# A nanobody against a Thermosipho tRNA synthetase RNA-binding protein

The starting design is a 115-residue nanobody that rests its three CDR loops and part of its framework against a tRNA synthetase RNA-binding protein from Thermosipho.

Target: MRLDKFLKETRIIKRRTIAQQLAKNGKIIRNNIALKPASEIRSGDELELFLRSRFLKIRVLSEKEYEVIEEKKIWGG

Starting design: QLQLVESGGGLVQAGGSMRLSCAASRNIAYYLVGWHRQAPGKQRELVAKIFGESTDYADSVKGRFTISRDNTKNTVYLQMNSLKVEDTAVYYCAAFDRPPVRDYWGQGTQVTVSS

In silico complex, binder last:
């Protein structure tokens, strides 16, 4: 499944175009490699997401499900 | 553990320019690095950030400030042009590491813009 579609369908990112922009800007990392909007993701993948003001690490469970491994506010104290 | 040391602050006249440096104790190529500032009586605010080739700026400094990185020197810079009195603040360098997930902060450098 495409990364940008997954982020929209799980509502991690409300709009697919924003998900595409974040991926293109290197904000979404798997295994120390920045993913592209069209990158294929699979169940078991661990993704690190640099959202606007927070860091989110997730494990992909399915096309519409994930679990949060770690979450922290970036520079929020 | 990452250590960050800011330098380059001081007194400058309005309309002037100044460059701040943030020297890191080790390679920061894989860090999200940013400059924050705190004016007297105000909350600390993000001014600029850099991650890889991606940069972002607060609206109040767009077009006047430029963040850059020299990975050969483990240093992040903030070039500040067309300085205003309202830019007066303590400027902090900060980094965010992925693993282990934590914030790193410098001790700050004072920037004072006089009219």
């Amino acid at each position: 499944m495409r990364l940008d579609k997954f982020l929209k369908e799980t509502r991690i990112i409300k709009r697919r175009t924003i998900a595409q922009q974040l991926a293109k800007n290197g904000k979404i990392i798997r295994n120390n490699i920045a993913l592209k909007p069209a990158s294929e993701i699979r169940s078991g993948d661990e993704l690190e997401l640099f959202l606007r003001s927070r860091f989110l690490k997730i494990r992909v469970l399915s096309e519409k499900e994930y679990e949060v491994i770690e979450e922290k506010k970036i520079w929020g104290g | 553990q990452l250590q960050l040391v800011e330098s380059g602050g001081g007194l400058v006249q309005a309309g002037g320019s100044m460059r701040l440096s943030c020297a890191a104790s080790r390679n920061i190529a894989y860090y999200l690095v940013g400059w924050h500032r705190q004016a007297p009586g105000k909350q600390r605010e993000l001014v600029a950030k850099i991650f890889g080739e991606s940069t972002d700026y607060a609206d109040s400094v767009k077009g006047r400030f430029t963040i850059s990185r020299d990975n050969t020197k483990n240093t992040v810079y903030l070039q500040m042009n067309s300085l205003k009195v309202e830019d007066t603040a303590v400027y902090y360098c900060a980094a965010f590491d992925r693993p282990p997930v934590r914030d790193y902060w410098g001790q700050g450098t004072q920037v004072t813009v006089s009219s």

With each chain numbered sequentially, binder residues L32, H36, L46, K49, A94 and F96 surround target W75, while binder F51, F96 and R98 meet target F50. All structures and binding effects here are a model's plausible estimates, not measurements. Each step changes the parent sequence, meaning the best binder so far.

## CDR3 and CDR2 on the target's strands and loops

R98 in CDR3 forms a salt bridge with target E48, hydrogen-bonds to N32 and lies against I29 and F50. How does predicted affinity respond to R98Y?

It falls, and the binder cannot be placed reliably. Tyrosine presumably cannot replace the charge pairing with E48.

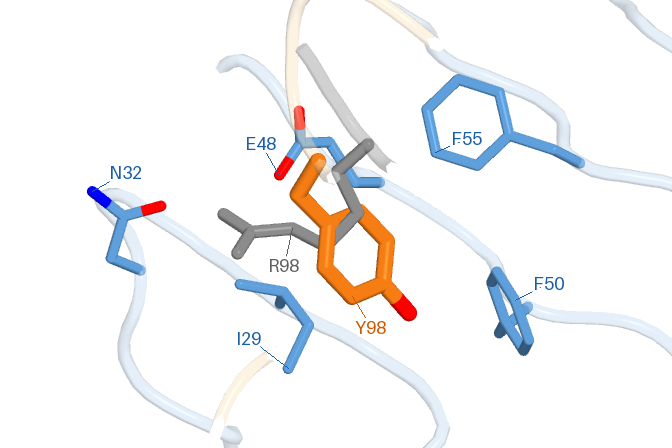
R98Y near target N32, E48 and F50, with the old side chain gray, the new one orange and target residues blue. Throughout, dashed lines are the polar contacts of just the one model drawn; the text counts only contacts that most of the models share.

D103 in CDR3 only grazes target K72 and W75. How does D103E compare with the parent sequence?

It probably matches it, and is not kept. E103 hydrogen-bonds to target W75 and binder P100 meets target I74, without evident benefit.

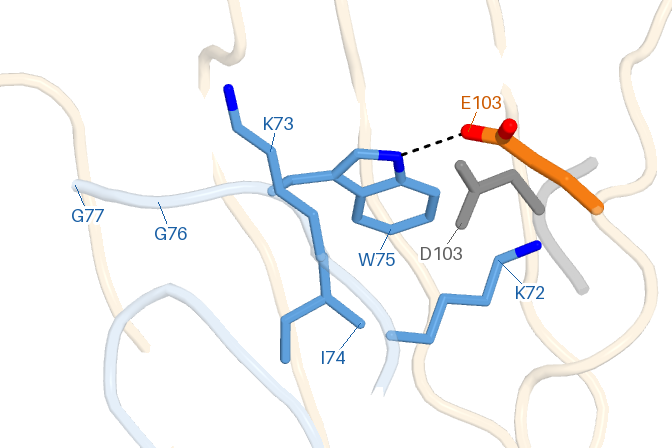
D103E beside target K72, I74 and W75.

S54 in CDR2 brushes target N25 and K27, and A94 in CDR3 touches target W75. What would you expect S54F+A94W to do to binding?

Probably weaken it. No dependable pose emerges. Either larger ring might crowd the interface, but their effects cannot be separated.

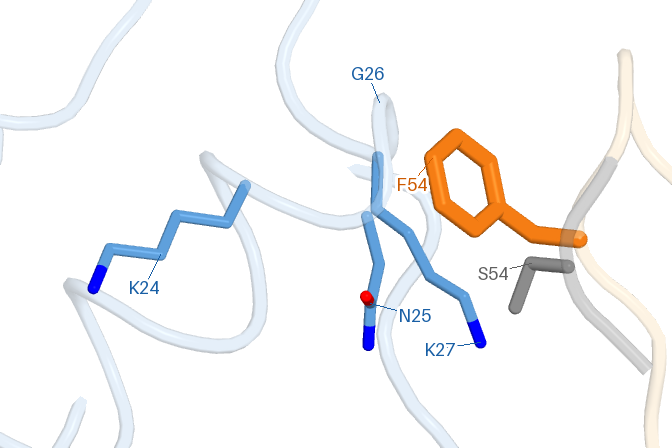
S54F beside target N25, G26 and K27.

In CDR2, F51 leans on target K27, I29 and F50, while G52 has no steady contact. Does F51L+G52L give better affinity than the parent sequence?

Yes, far better predicted affinity, and both changes carry forward. Both leucines touch target I29, and binder L51 also meets F50. Binder Y30 reaches target N32, binder S54 hydrogen-bonds to target N25's backbone, and binder D56 forms a salt bridge with target K27. The pair may let the loop settle closer.

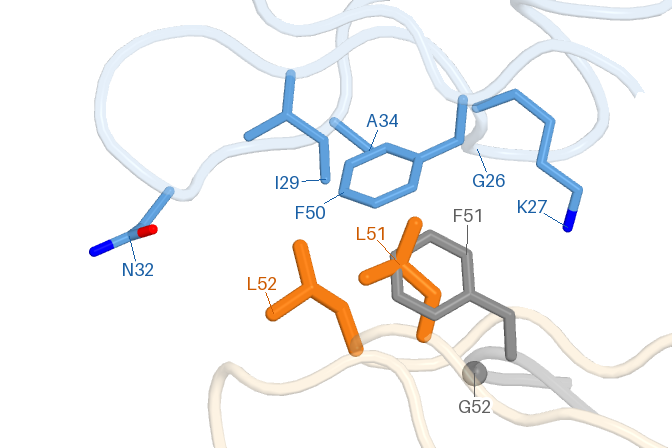
F51L+G52L beside target K27, I29 and F50.

In CDR3, A95 skims target W75, and D103 now rests against it. Could A95W+D103W weaken the interaction?

Yes, it likely weakens it greatly. The model finds no convincing arrangement, perhaps because two more indole rings cannot fit around W75.

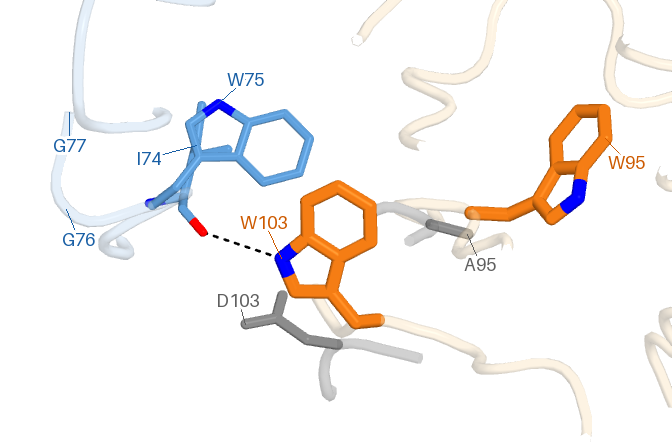
A95W+D103W beside target I74, W75 and G76.

Binder R98 still engages target E48, N32 and F50. What happens to predicted affinity with R98Y in this parent sequence?

It falls steeply, with no reliable pose. The new CDR2 contacts apparently cannot compensate for losing arginine.

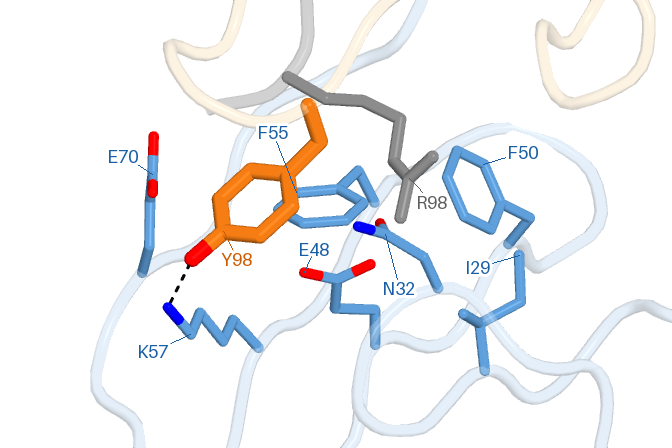
R98Y among target I29, N32, E48 and F50.

Binder D103 lies against target W75. How does D103W alone compare with the parent sequence?

It probably does far worse, and its placement is uncertain. This change suffices for a large loss without A95W, possibly through added bulk or lost charge.

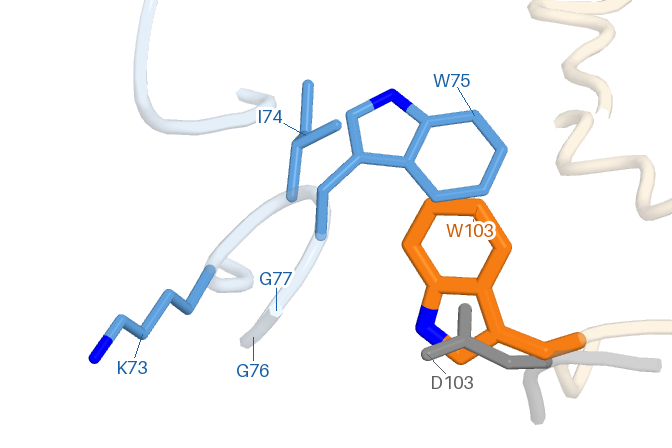
D103W beside target K73, I74 and W75.

## CDR2 and its target neighbors

Binder S54 touches target G26 and hydrogen-bonds to K27 and the backbone of N25. What should S54R do to binding, if anything?

Probably weaken it severely. R54 keeps the backbone bond and lies against N25, and binder R98 gains target I29, but position 54 loses G26 and K27. A long, positive side chain likely suits this lysine-bearing loop poorly.

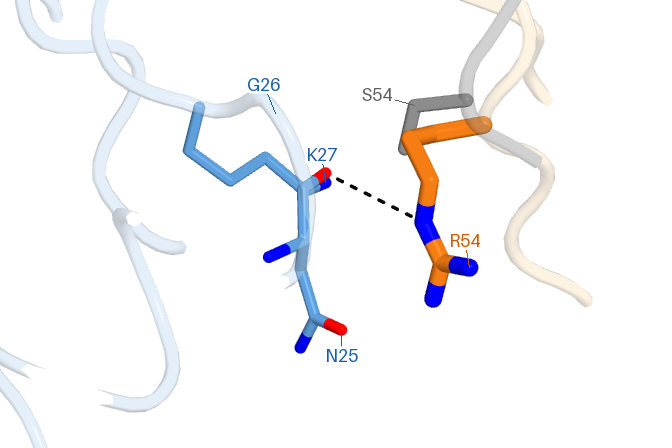
S54R beside target N25, G26 and K27.

Binder L51 contacts target I29 and F50, while binder R98 holds target E48, N32 and F50. Does L51F+R98S improve affinity?

No, predicted affinity is far poorer, and no trustworthy pose appears. Serine cannot make the salt bridge, though this step cannot divide the loss between the changes.

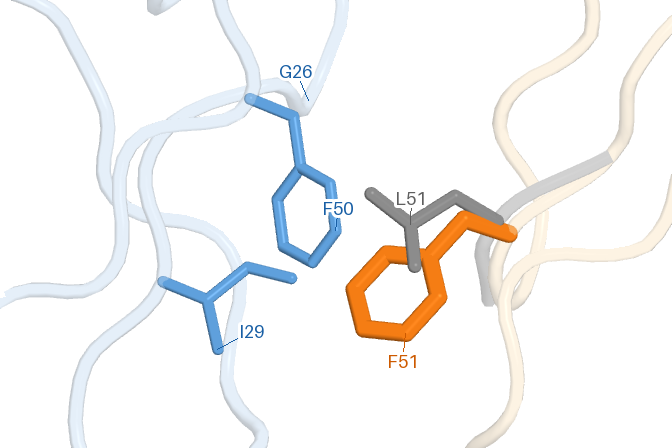
L51F near target G26, I29 and F50, with the designs superimposed.

Binder K49 makes only glancing contact with target R52 and W75 here. Could K49T weaken the interaction?

Unlikely; it should stay similar, and the parent sequence keeps lysine. T49 settles against target W75 while binder S54 loses its hydrogen bond to target K27, perhaps an even trade.

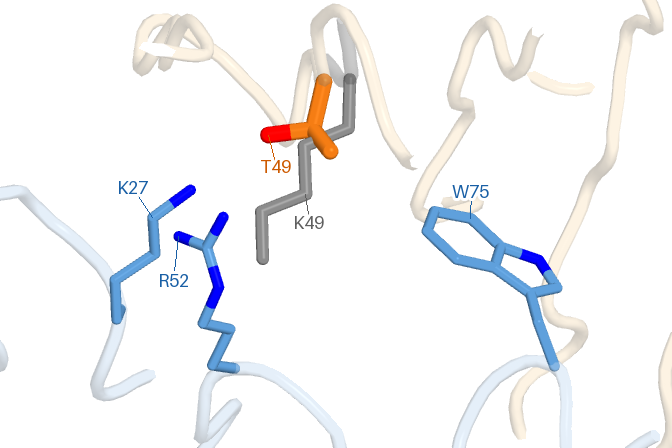
K49T beside target K27, R52 and W75.

Binder L51 sits against target I29 and F50. How does predicted affinity change with L51W?

It falls sharply. The binder shifts, bringing W51 onto the target's L22, L51 and R52. Binder Y30 moves from target N32 to Q21, N25 and K27, while binder L52 loses target I29 and binder S54 loses its bond to target N25. Tryptophan seems too large for the original site.

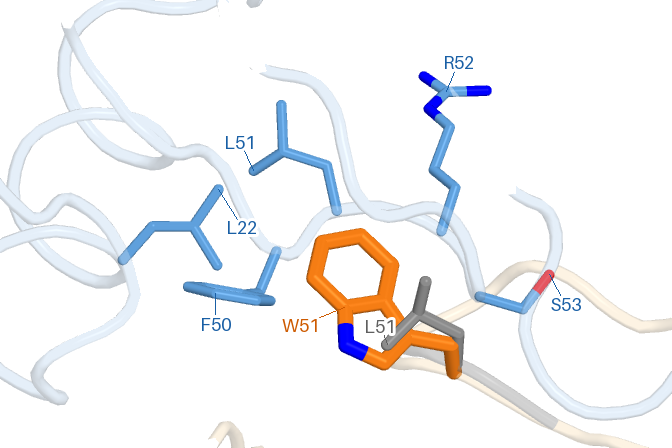
L51W near target L22, L51 and R52, with the designs superimposed.

## The rim of the interface

Y31 in CDR1 has no lasting contact with the target. How does Y31D compare with the parent sequence?

It probably outperforms it, and is carried forward. D31 has no steady partner either, so the contacts do not explain the gain.

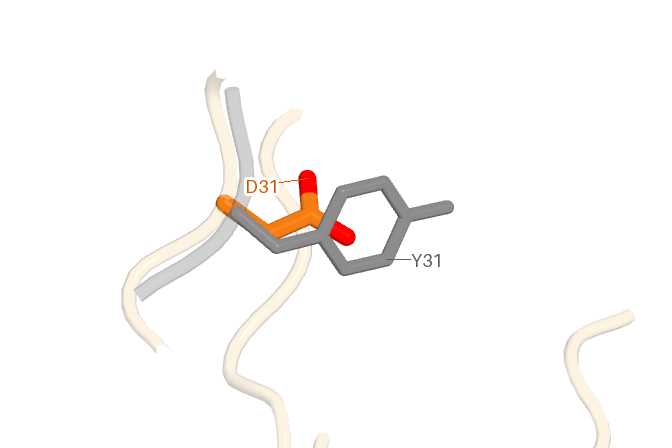
Y31D, with no target residue close enough to draw.

P100 in CDR3 also lacks a steady target contact. What would you expect from P100R?

Probably stronger binding, and it joins the parent sequence. R100 finds no regular partner, but binder K49 gains a hydrogen bond to target R52's backbone. Replacing a rigid proline may let the loop adjust, an indirect and uncertain explanation.

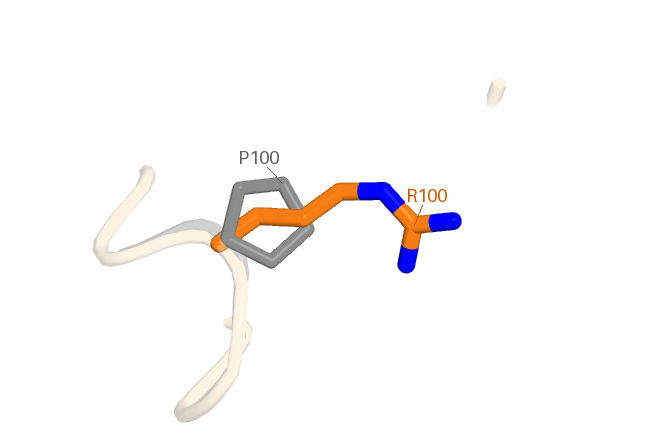
P100R, with no target residue near enough to show.

## Around target F50 and W75

Y30 in CDR1 touches target N32, and F96 in CDR3 spans target F50, F55, I74 and W75. Does Y30Q+F96M give better affinity?

No, much poorer predicted affinity. Q30 still meets N32, but M96 and binder L32 lose target I74. Binder K49 trades its bond to target R52 and its W75 packing for a bond to W75's backbone, and binder D103 pairs with target K72. Losing either aromatic ring could be responsible.

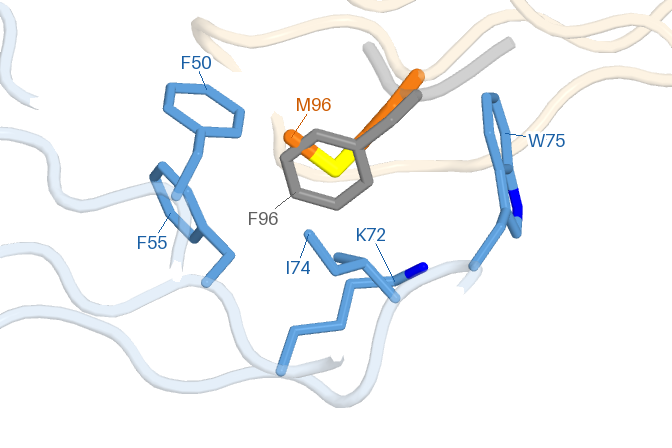
F96M among target F50, F55, I74 and W75.

Binder L51 still covers target I29 and F50. Could L51F alone weaken the interaction?

Yes, it likely weakens it greatly. F51 keeps both partners and binder D103 pairs with target K72, yet binder L52 and R98 lose target I29. As with tryptophan, extra bulk seems to displace neighbors. Leucine thus matters here in its own right.

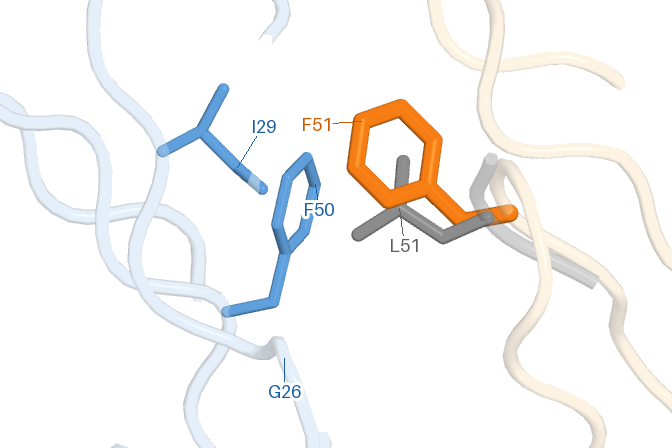
L51F beside target G26, I29 and F50.

G34 in CDR1 lies just within reach of target W75. What happens to predicted affinity with G34D?

It drops steeply. D34 hardly engages W75, binder L32 and L46 lose that ring, and L32 also loses target I74. New links from binder K49 and D103 to target W75 and K72, respectively, do not compensate. Added charge and bulk probably disrupt the largely nonpolar pocket.

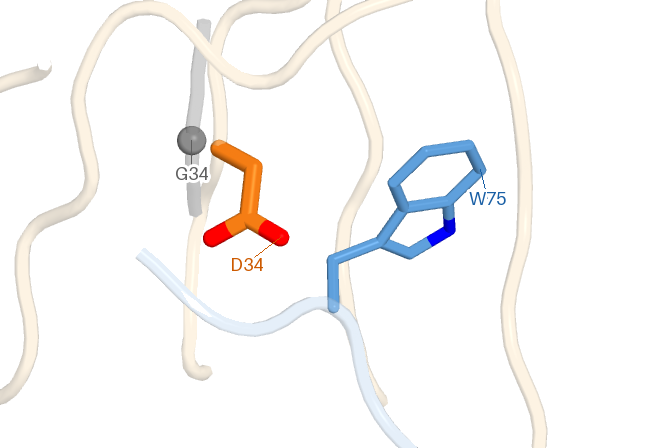
G34D beside target W75.

Binder F96 nestles among target F50, F55, I74 and W75. How does F96H compare with the parent sequence?

It probably falls far short. H96 retains only I74 and W75, although binder V101's backbone gains a hydrogen bond to target K72. The smaller, more polar ring apparently cannot span this hydrophobic patch.

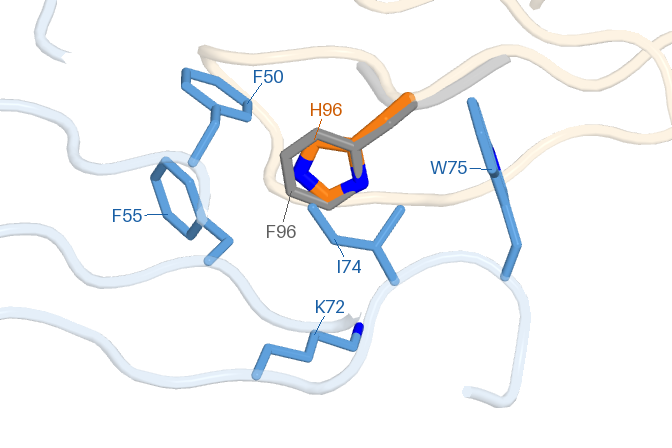
F96H among target F50, F55, I74 and W75.

Binder R98 lies across target I29 and F50 and bonds to N32 and E48. What would you expect R98N to do to binding?

Probably weaken it greatly. The pose moves, and N98 keeps only I29. Binder Y30 leaves target N32 for Q21 and L22, binder K49 and L51 lose contacts, and binder R26 nears the like-charged target K27. Like tyrosine and serine, asparagine lacks the positive charge that seems to anchor this loop.

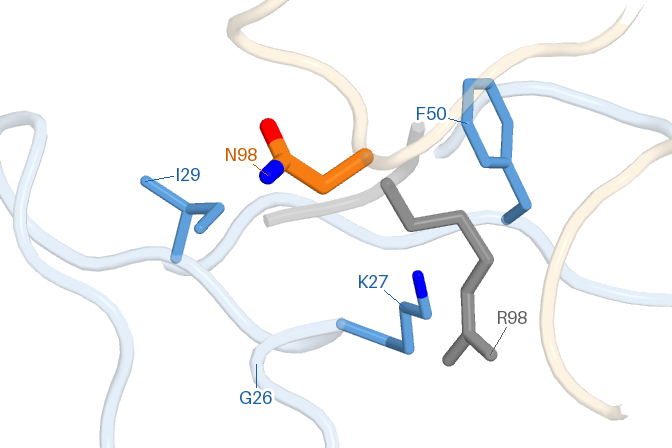
R98N near target K27, I29 and F50, with the designs superimposed.

## The whole interface

The best design carries Y31D+F51L+G52L+P100R. Its interface is confidently modelled, and it is predicted to bind far better than the start.

Final design: QLQLVESGGGLVQAGGSMRLSCAASRNIAYDLVGWHRQAPGKQRELVAKILLESTDYADSVKGRFTISRDNTKNTVYLQMNSLKVEDTAVYYCAAFDRPRVRDYWGQGTQVTVSS

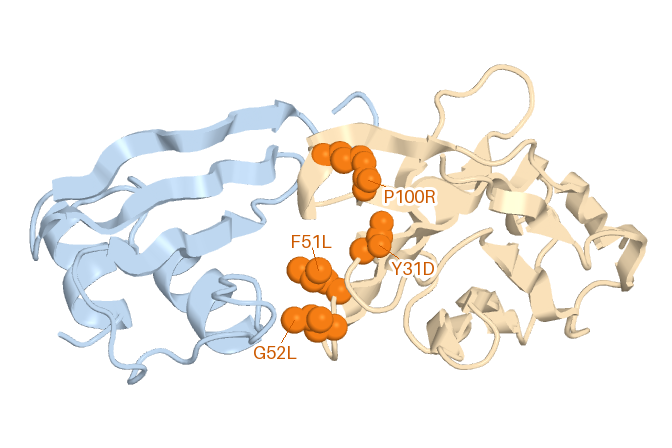
The final complex, with the target pale blue, the binder pale orange and the side chains that differ from the start as orange spheres.

The predictions favor a binder that encloses target W75 with L32, H36, L46, A94 and W105, leaving position 34 small and uncharged. They favor phenylalanine at binder position 96 to span the hydrophobic patch, and arginine at 98 to reach target E48 and N32.

In CDR2, they favor leucines at 51 and 52 against target I29, although 52 is never changed alone, with a small polar S54 and an acidic D56 facing target K27. Binder D31 and R100 help without steady contacts, while threonine at 49 and glutamate at 103 appear tolerated.

The predictions argue against aromatic rings at binder position 51, arginine at 54, aspartate at 34, histidine at 96, neutral replacements at 98 and tryptophan at 103.